# Minibinder mutations against a bacterial DUF4331 protein

A tryptophan, large and aromatic, is the most distinctive residue of this site on a bacterial DUF4331 domain-containing protein. The target sequence may represent one domain of the protein, and the binder is a 93-residue helical miniprotein.

Target: MSHHLDTPLARQNGRLYIDDLYVFQGDASTVFIVDVNSTITGPDVQAGLHPEARYEFKVHVDDGAFEELTLRIAADGEPDADGRQTFTVRSLTGDEARDDSAEGTLLASGRTGEEVSGGGVRVWTDRVIDPFYIDLGQLATINAAVAKGTKVDSSTWDPQRATNSFANTTVQAIVVEVSHEHPILRPGARVGVWCATKLATDAGGWRQINRFGLPMMWPIFWPTDADFSNPANDRHPSEDREGAGKYIADQIAAVVAANGNSADPQGYGWTAMQRIFPEVMPYVVGTPASFGFAGINGRSLADNAPEVMFSLVLGKATPDGLDPSVNERLRTTTFPYVVKP

Starting binder: GDFDFKELFIYFFRFRFIFNSYRYMDKEDFRDAIIETIKKFIDYFSKNDPKFGKFIEDLLEDLDEKDFTYEELKKMAKKIIEELMDIIIEAAR

In silico complex, binder last:
Amino acid sequence: MSHHLDTPLARQNGRLYIDDLYVFQGDASTVFIVDVNSTITGPDVQAGLHPEARYEFKVHVDDGAFEELTLRIAADGEPDADGRQTFTVRSLTGDEARDDSAEGTLLASGRTGEEVSGGGVRVWTDRVIDPFYIDLGQLATINAAVAKGTKVDSSTWDPQRATNSFANTTVQAIVVEVSHEHPILRPGARVGVWCATKLATDAGGWRQINRFGLPMMWPIFWPTDADFSNPANDRHPSEDREGAGKYIADQIAAVVAANGNSADPQGYGWTAMQRIFPEVMPYVVGTPASFGFAGINGRSLADNAPEVMFSLVLGKATPDGLDPSVNERLRTTTFPYVVKP
Amino acid sequence: GDFDFKELFIYFFRFRFIFNSYRYMDKEDFRDAIIETIKKFIDYFSKNDPKFGKFIEDLLEDLDEKDFTYEELKKMAKKIIEELMDIIIEAAR
């Protein structure tokens, strides 16, 4: 048992760990981007996609509790001498979207680092400069307040001196652009999006290793409590409210009370928890994405997600001293939308 | 002193990756992963936070010389994560 799951998986954890999800409008299309394997953990990350993993985008329709579309990306081996892999993108719909044993429909196959097209999609995956930006000094200040349910110490960090702590960080991006002709992704469709990494087991099944719907969840709420973040990674978003819902609501209630930011801290905490759980990113197909204070409608590469999430958790506009100009050179308006190092 | 938050979070994230992976490792692989990770940051903390540096140095010796249960390794990893977060919070003050 120990030799078939333990050593290779531990060395390749970065390739299984999701850093960010973006969902936004392309040209008559919807763009999905998942970033994995960040160099924020150090420069010695293992290259490429995990050869035994699946990288899946999950799409819910309307207020459905479960996904109706899965876009599945998988590489067929370790990188070759050129540092490239052959990979496939498959579509699974309806009941098959939720079925790890289903093969799905092959849409396209090709090599990493090259644009791959077929079946109404364009797909590209390679290492890019991370478009995510944050000042980790602010995160530390917010963590101290949230962890203890105390007032934020505004003397320890200054938004006028903010810097992007993720400058020059790189990630492996997987970019999938789906035509508006897709029946589930027509303009005006209300969808919910999340993503997951899954790993093959020796028993012939699959195990979910990591999942992501909304940014900043783990960094704000679970900096030291791996038991909550680890169980959530194994589970479907439909279990979020029953699992950690009370914990999140109580943490938010305590910190907004301590900071005087709500007349009804318990009610605010509950409402804020319901906005983030189930952890699925809402999006209206064919509209400009905006992950913002007024609401969540997808997430563009430009969106300042840390500022939005800090503000939601604290119950007050919480400027982070950064803006979309920070990553302007790290994003483009044409496929693949992200920039190589 | 002059902690770089990016470096502090790098060490925290490295150890979080190991801890998040424990359920996919047997005891010996988990022990070895803890050792490998500690070795990457022991010199930094010996210089910049001698109390924590001493803690992880003693832990490294114990891991080399003693046999631990899986549950003891989990508690040890959780303690390291908590101490790293406390250092990050103190550096923000």
């Amino acid at each position: 048992m120990s030799h078939h799951l333990d050593t290779p998986l531990a060395r390749q954890n970065g390739r299984l760990y999701i850093d960010d999800l973006y969902v936004f409008q392309g040209d008559a299309s919807t763009v999905f981007i998942v970033d994995v394997n960040s160099t924020i953990t150090g420069p010695d990350v293992q290259a490429g996609l995990h050869p035994e993993a699946r990288y899946e985008f999950k799409v819910h329709v309307d207020d459905g509790a479960f996904e109706e579309l899965t876009l599945r990306i998988a590489a067929d081996g370790e990188p070759d001498a050129d540092g490239r892999q052959t990979f496939t993108v498959r579509s699974l719909t309806g009941d098959e979207a939720r079925d790890d044993s289903a093969e799905g429909t092959l849409l396209a196959s090709g090599r990493t680092g090259e644009e791959v097209s077929g079946g109404g999609v364009r797909v590209w995956t390679d290492r890019v400069i991370d478009p995510f930006y944050i000042d980790l000094g602010q995160l530390a200040t917010i963590n101290a307040a949230v962890a203890k349910g105390t007032k934020v110490d505004s003397s320890t960090w200054d938004p006028q001196r903010a810097t992007n702590s993720f400058a020059n960080t790189t990630v492996q991006a997987i970019v999938v652009e789906v035509s508006h002709e897709h029946p589930i992704l027509r303009p005006g469709a209300r969808v919910g999006v999340w993503c997951a990494t899954k790993l093959a087991t020796d028993a012939g099944g699959w195990r979910q290793i990591n999942r992501f719907g909304l940014p900043m969840m783990w960094p704000i709420f679970w900096p030291t409590d791996a038991d909550f973040s680890n169980p959530a990674n194994d589970r479907h978003p439909s279990e979020d409210r029953e699992g950690a819902g009370k914990y999140i609501a109580d943490q938010i209630a305590a910190v907004v009370a301590a900071n005087g930011n709500s007349a009804d801290p318990q009610g605010y905490g509950w409402t804020a928890m319901q906005r983030i759980f189930p952890e699925v990113m809402p999006y209206v197909v064919g509209t400009p994405a905006s992950f913002g204070f007024a609401g969540i409608n997808g997430r563009s590469l430009a969106d300042n997600a840390p500022e939005v999430m800090f503000s939601l958790v604290l119950g007050k506009a919480t400027p982070d001293g950064l803006d979309p100009s920070v990553n302007e050179r790290l994003r483009t308006t044409t496929f693949p939308y992200v920039v190589k190092p | 002193g002059d902690f770089d938050f990016k470096e502090l979070f790098i060490y925290f994230f490295r150890f979080r990756f190991i801890f998040n992976s424990y359920r996919y490792m047997d005891k010996e692989d988990f022990r070895d992963a803890i050792i490998e990770t500690i070795k990457k940051f022991i010199d930094y903390f010996s210089k910049n936070d001698p109390k924590f540096g001493k803690f992880i140095e003693d832990l490294l010796e114990d891991l080399d010389e003693k046999d631990f249960t899986y549950e003891e390794l989990k508690k040890m990893a959780k303690k390291i994560i908590e101490e790293l977060m406390d250092i990050i919070i103190e550096a923000a003050r």

All structures and outcomes here come from a prediction model, not from measurement. Every mutation is in the binder, and each trial is built on and compared with the template, the best design so far. The first template is the starting binder, which the model cannot place reliably on the target.

## Trial 1: F12Y/F13I

Two adjacent phenylalanines in helix 1, neither with known contacts, become tyrosine and isoleucine. Predicted affinity is lower, and the template stays. The variant's placement is also uncertain, so contacts offer no explanation.

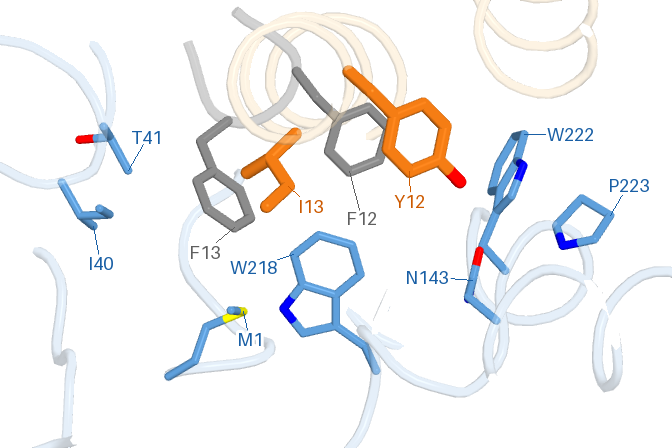
F12Y/F13I near target I40, W218 and P223, with old side chains in gray, new ones in orange and target residues in blue. Dashes in these pictures mark polar contacts in a single prediction; only those that persist from model to model count as bonds in the text.

## Trial 2: R16T/I81V

R16 in helix 1 loses its charge and I81 in helix 4 shortens; neither has defined partners. The variant probably underperforms in silico and is dropped. Without a dependable pose, the cause is unknown.

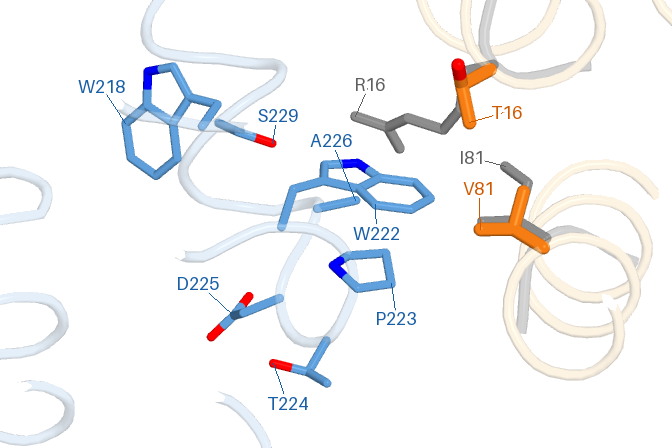
R16T/I81V with target W218, P223, T224 and S229.

## Trial 3: F17V/N20M

In helix 1, still without assigned contacts, an aromatic ring gives way to valine and a polar amide to methionine. The modelled interface improves greatly, making this the template.

The binder now has a credible pose, with V17 and M20 both against target Y17. Two aliphatic side chains plausibly suit that ring better than a bulky phenylalanine and a polar asparagine, though neither mutation can be credited alone.

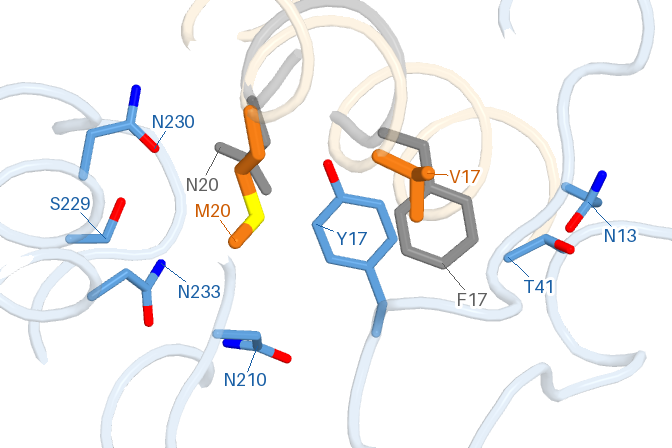
F17V/N20M with target N13, Y17 and T41.

## Trial 4: F13L/R16M

Binder F13 lies against target I40, T41, L136 and W218. Binder R16 also rests on W218, and hydrogen bonds to target S229 and the P223 backbone. By the model, the variant is far less likely to bind, and it is discarded.

No reliable pose survives. Leucine may underfill the hydrophobic patch, and methionine cannot replace arginine's hydrogen bonds; either could be responsible.

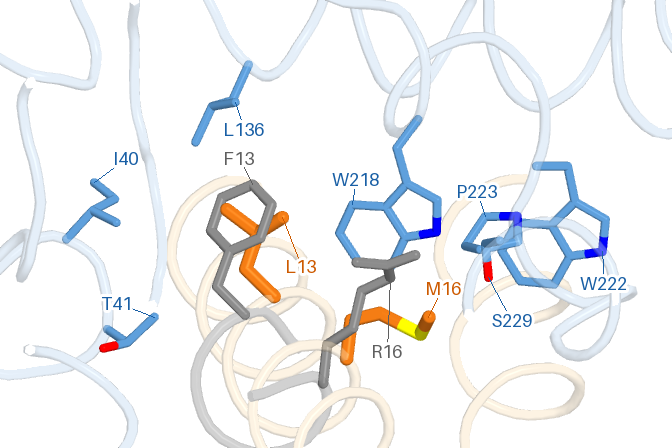
F13L/R16M with target I40, L136, W218, P223 and S229.

## Trial 5: F30L/I89K

F30 in helix 2 has no consistent partner on the target, while I89 in helix 4 meets target A144. Predicted affinity is much lower, so the template stands.

L30 stays off the interface, and K89 still touches A144. Binder F19 and Y24 gain hydrogen bonds to target N230 and Q208, while binder R23 loses one to target R207. Lysine may be a poor match for a nonpolar spot near target K148, or L30 may weaken the binder's fold.

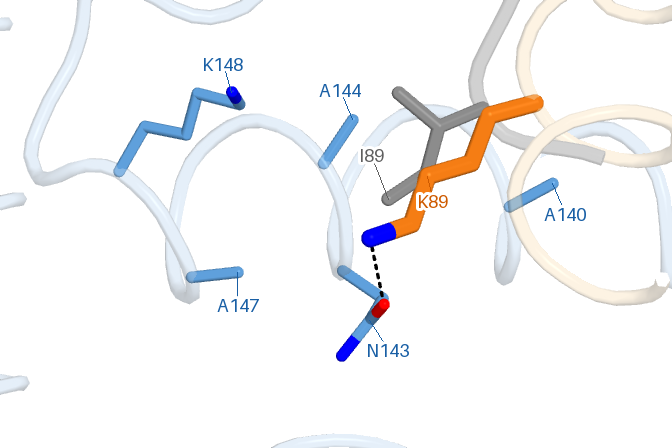
I89K with target A140, A144 and K148.

## Trial 6: I18R/D26K

I18 in helix 1 and D26 in a loop, neither in regular contact with the target, become positively charged. The variant underperforms badly in silico and is set aside. Its pose turns uncertain, which lost contacts do not explain; an effect on the fold or overall charge is possible.

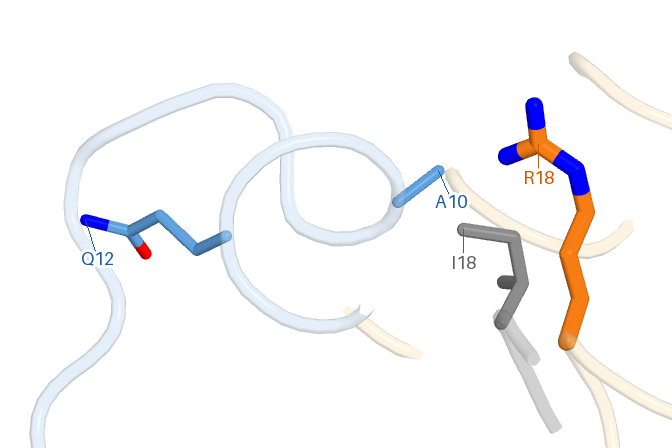
I18R with target A10 and Q12.

## Trial 7: F13Y/F30M

Binder F13, against target I40, T41, L136 and W218, gains a hydroxyl, and the noncontacting F30 becomes methionine. The modelled interface deteriorates sharply, leaving the template unchanged.

Y13 keeps only T41, M30 remains away from the target, and binder R23 loses its bond to target R207. The hydroxyl probably fits poorly among nonpolar neighbors, although M30 may contribute.

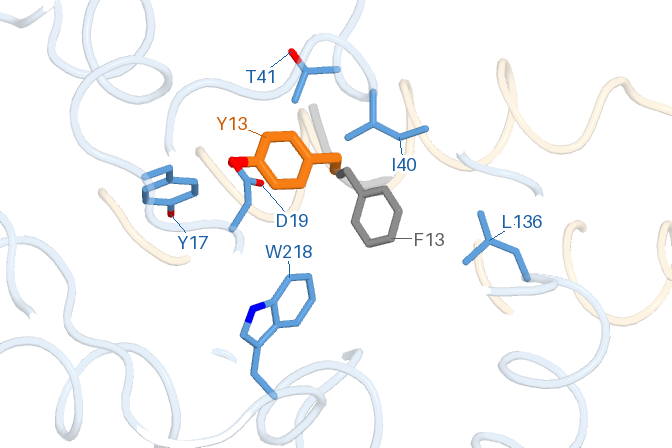
F13Y with target I40, T41, L136 and W218.

## Trial 8: F13Q/V17T

Two nonpolar binder residues turn polar: F13, on the patch around target W218, and V17, on target Y17. Binding is far less likely by the model, and neither mutation is kept.

The binder can no longer be placed with confidence. Burying polar groups here is presumably costly. Leucine, tyrosine and glutamine at position 13 have now each accompanied a large predicted loss, always alongside another mutation.

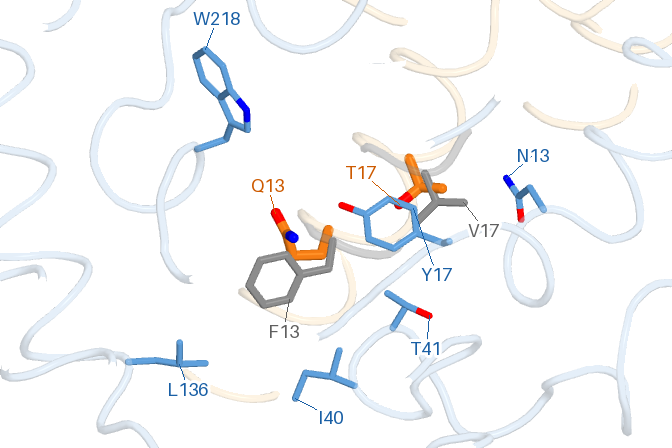
F13Q/V17T with target Y17, I40, L136 and W218.

## Trial 9: V17I/D29E

Binder V17 touches target Y17. D29 in helix 2 lies against target H4 and L9, hydrogen bonding to H4. With each lengthened by one carbon, predicted affinity is higher, and the variant becomes the template.

I17 now meets target T41, while E29 only grazes target P8. Isoleucine's extra reach may help, though the mutations are not separated. The bond from binder R23 to target R207 disappears here too, so its loss alone need not be damaging.

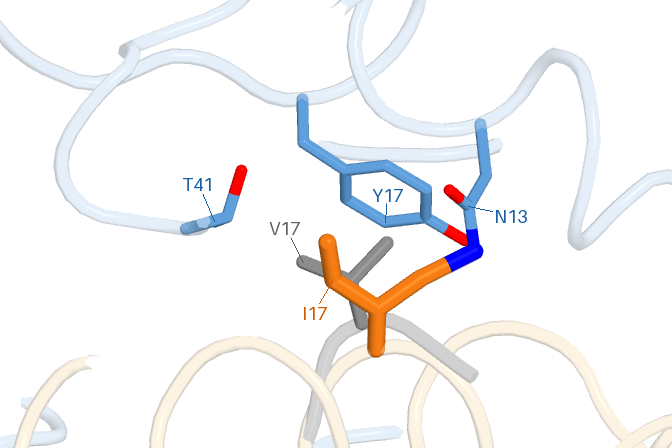
V17I with target N13, Y17 and T41.

## Trial 10: M25W/I89F

Larger aromatics replace M25, a loop residue with no lasting target contact, and I89, which sits against target N143 and A144. The variant falls far below the template in silico and is dropped.

Its pose is unreliable. Phenylalanine may be too bulky for this close approach to a target helix, or tryptophan may disturb the binder's loop.

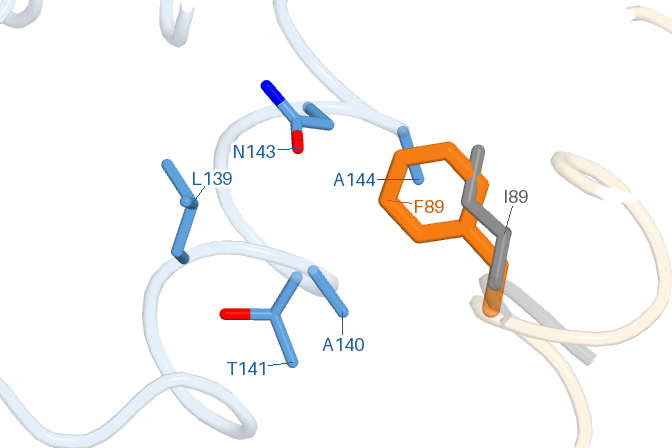
I89F laid onto the template's pose, with target A140, N143 and A144.

## Trial 11: I17V/M85F

Binder I17, against target T41, reverts to valine. M85 in helix 4, which contacts target N143, P223 and T224, becomes aromatic. Predicted affinity is far lower, and the template holds.

V17 only brushes target Q12, N13 and T41, whereas F85 keeps methionine's partners and adds target A147. Looser packing at 17 would agree with trial 9, but a rigid ring at 85 may also fit less well despite its added contact.

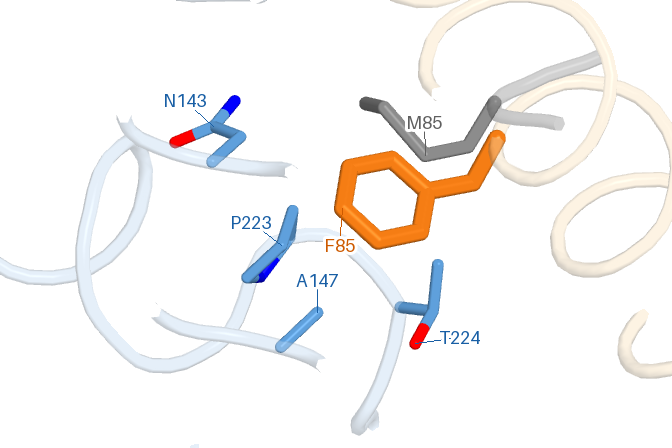
M85F with target N143, A147, P223 and T224.

## Trial 12: F19L/E82K

F19 in helix 1 rests on target A226, and E82 in helix 4 lightly touches target T224. The modelled interface deteriorates greatly, so neither mutation carries forward.

L19 loses A226 and makes a backbone hydrogen bond to target N230; K82 has no stable partner. Binder F9, F12 and I89 lose packing against target L139, T224 and N143, respectively. New salt bridges from binder K78 and R93 to target D227 and D153 apparently do not compensate, nor does binder I10 meeting target T41.

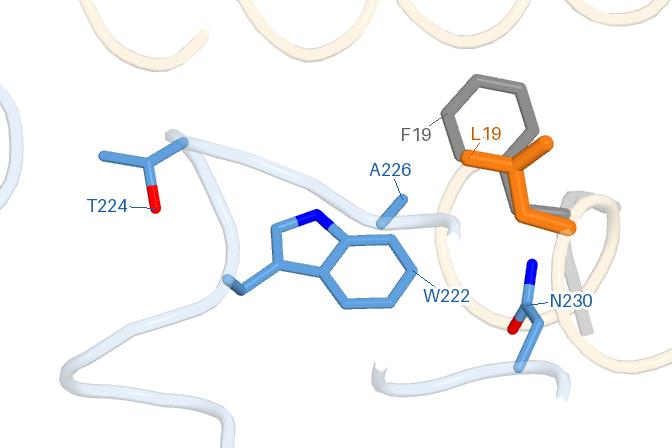
F19L with target T224, A226 and N230.

## Trial 13: F5I/Y24I

F5 in helix 1 lies over target G137. Loop residue Y24 contacts target R207 and I209 and hydrogen bonds to the target Q208 backbone. The variant outperforms the template in silico and replaces it.

I5 meets target L136, and I24 meets target L199 and I209. Binder R23 gains hydrogen bonds with target R207, Q208 and I209, while binder K6 loses one to target A167. Both isoleucines plausibly suit their aliphatic partners, and I24 may let the loop settle along the target strand. Their shares are unresolved.

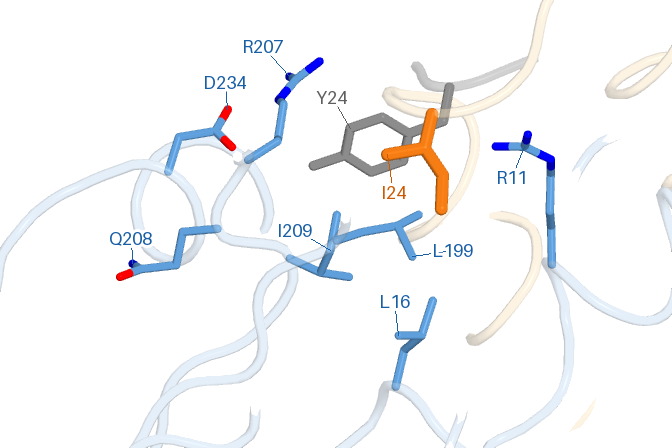
Y24I with target L199, R207, Q208 and I209.

## Trial 14: F12E/F19L

Binder F12 covers target P223 and T224. Binder F19 spans target T224, D225 and A226, with a backbone hydrogen bond to target N230. The model makes this variant much less likely to bind, and the template is retained.

The pose moves, E12 leaves the interface, and L19 merely skims N230. Binder A92 also loses its bond to target T156. The rings probably cover this stretch better than leucine or a carboxylate near target D225. F19L has now featured in two large predicted losses, though never alone.

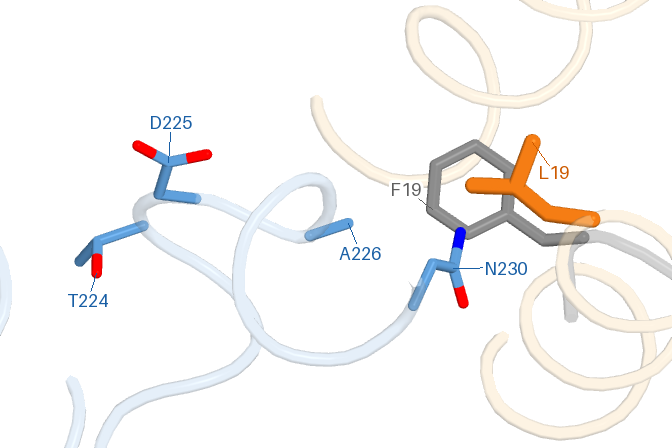
F19L with target T224, D225, A226 and N230.

## Trial 15: I10S/R16M

I10 in helix 1 grazes target I40, T41 and G42. Binder R16 lies on target W218 and hydrogen bonds to target S229 and the backbones of W222 and P223. Predicted affinity is much lower, and the template stays.

In a shifted pose, S10 contacts T41, and M16 keeps W218 but none of the hydrogen bonds. Binder K6 changes partners, F13 loses target L136, and R23 loses its bond to target Q208. As in trial 4, arginine's missing polar head is a likely cause, though S10 may contribute.

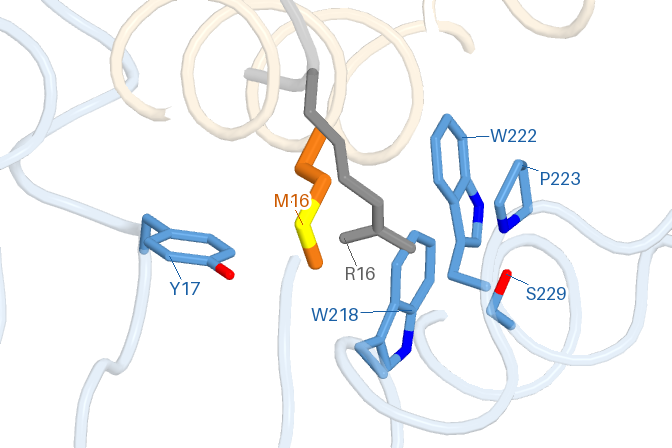
R16M with target W218, W222, P223 and S229.

## What the predictions favor

The best design comes from trial 13 and carries F5I/F17I/N20M/Y24I/D29E. It far outperforms the starting binder in silico, with a confidently modelled interface.

Final binder: GDFDIKELFIYFFRFRIIFMSYRIMDKEEFRDAIIETIKKFIDYFSKNDPKFGKFIEDLLEDLDEKDFTYEELKKMAKKIIEELMDIIIEAAR

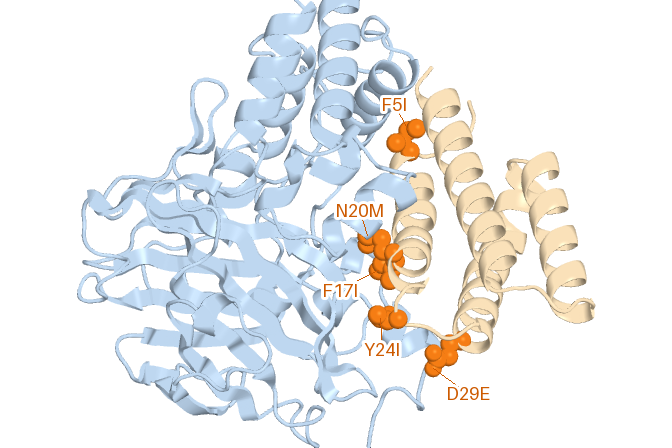
The final complex, with the target pale blue, the binder pale orange and side chains that differ from the start as orange spheres.

The predictions favor an interface centered on binder helix 1, although all the evidence comes from paired mutations. Phenylalanine at 13 suits the patch of target I40, L136 and W218. Arginine at 16 both lies on W218 and donates hydrogen bonds. Phenylalanines at 12 and 19 cover target P223 to A226, and aliphatic residues at 17 and 20 meet target Y17.

Around this center, isoleucines at binder 5 and 24 match aliphatic target residues, while binder R23 bonds along the target strand and forms a salt bridge with target D234. In helix 4, methionine at 85 and isoleucine at 89 suit the surface around target N143.

The predictions argue against polar or smaller replacements for binder F12, F13 and F19, removing the arginine at 16, aromatic bulk at 17, 85 or 89, and lysine at 89. Even positions with no target contact, such as binder 18 and 26, may not be free to change.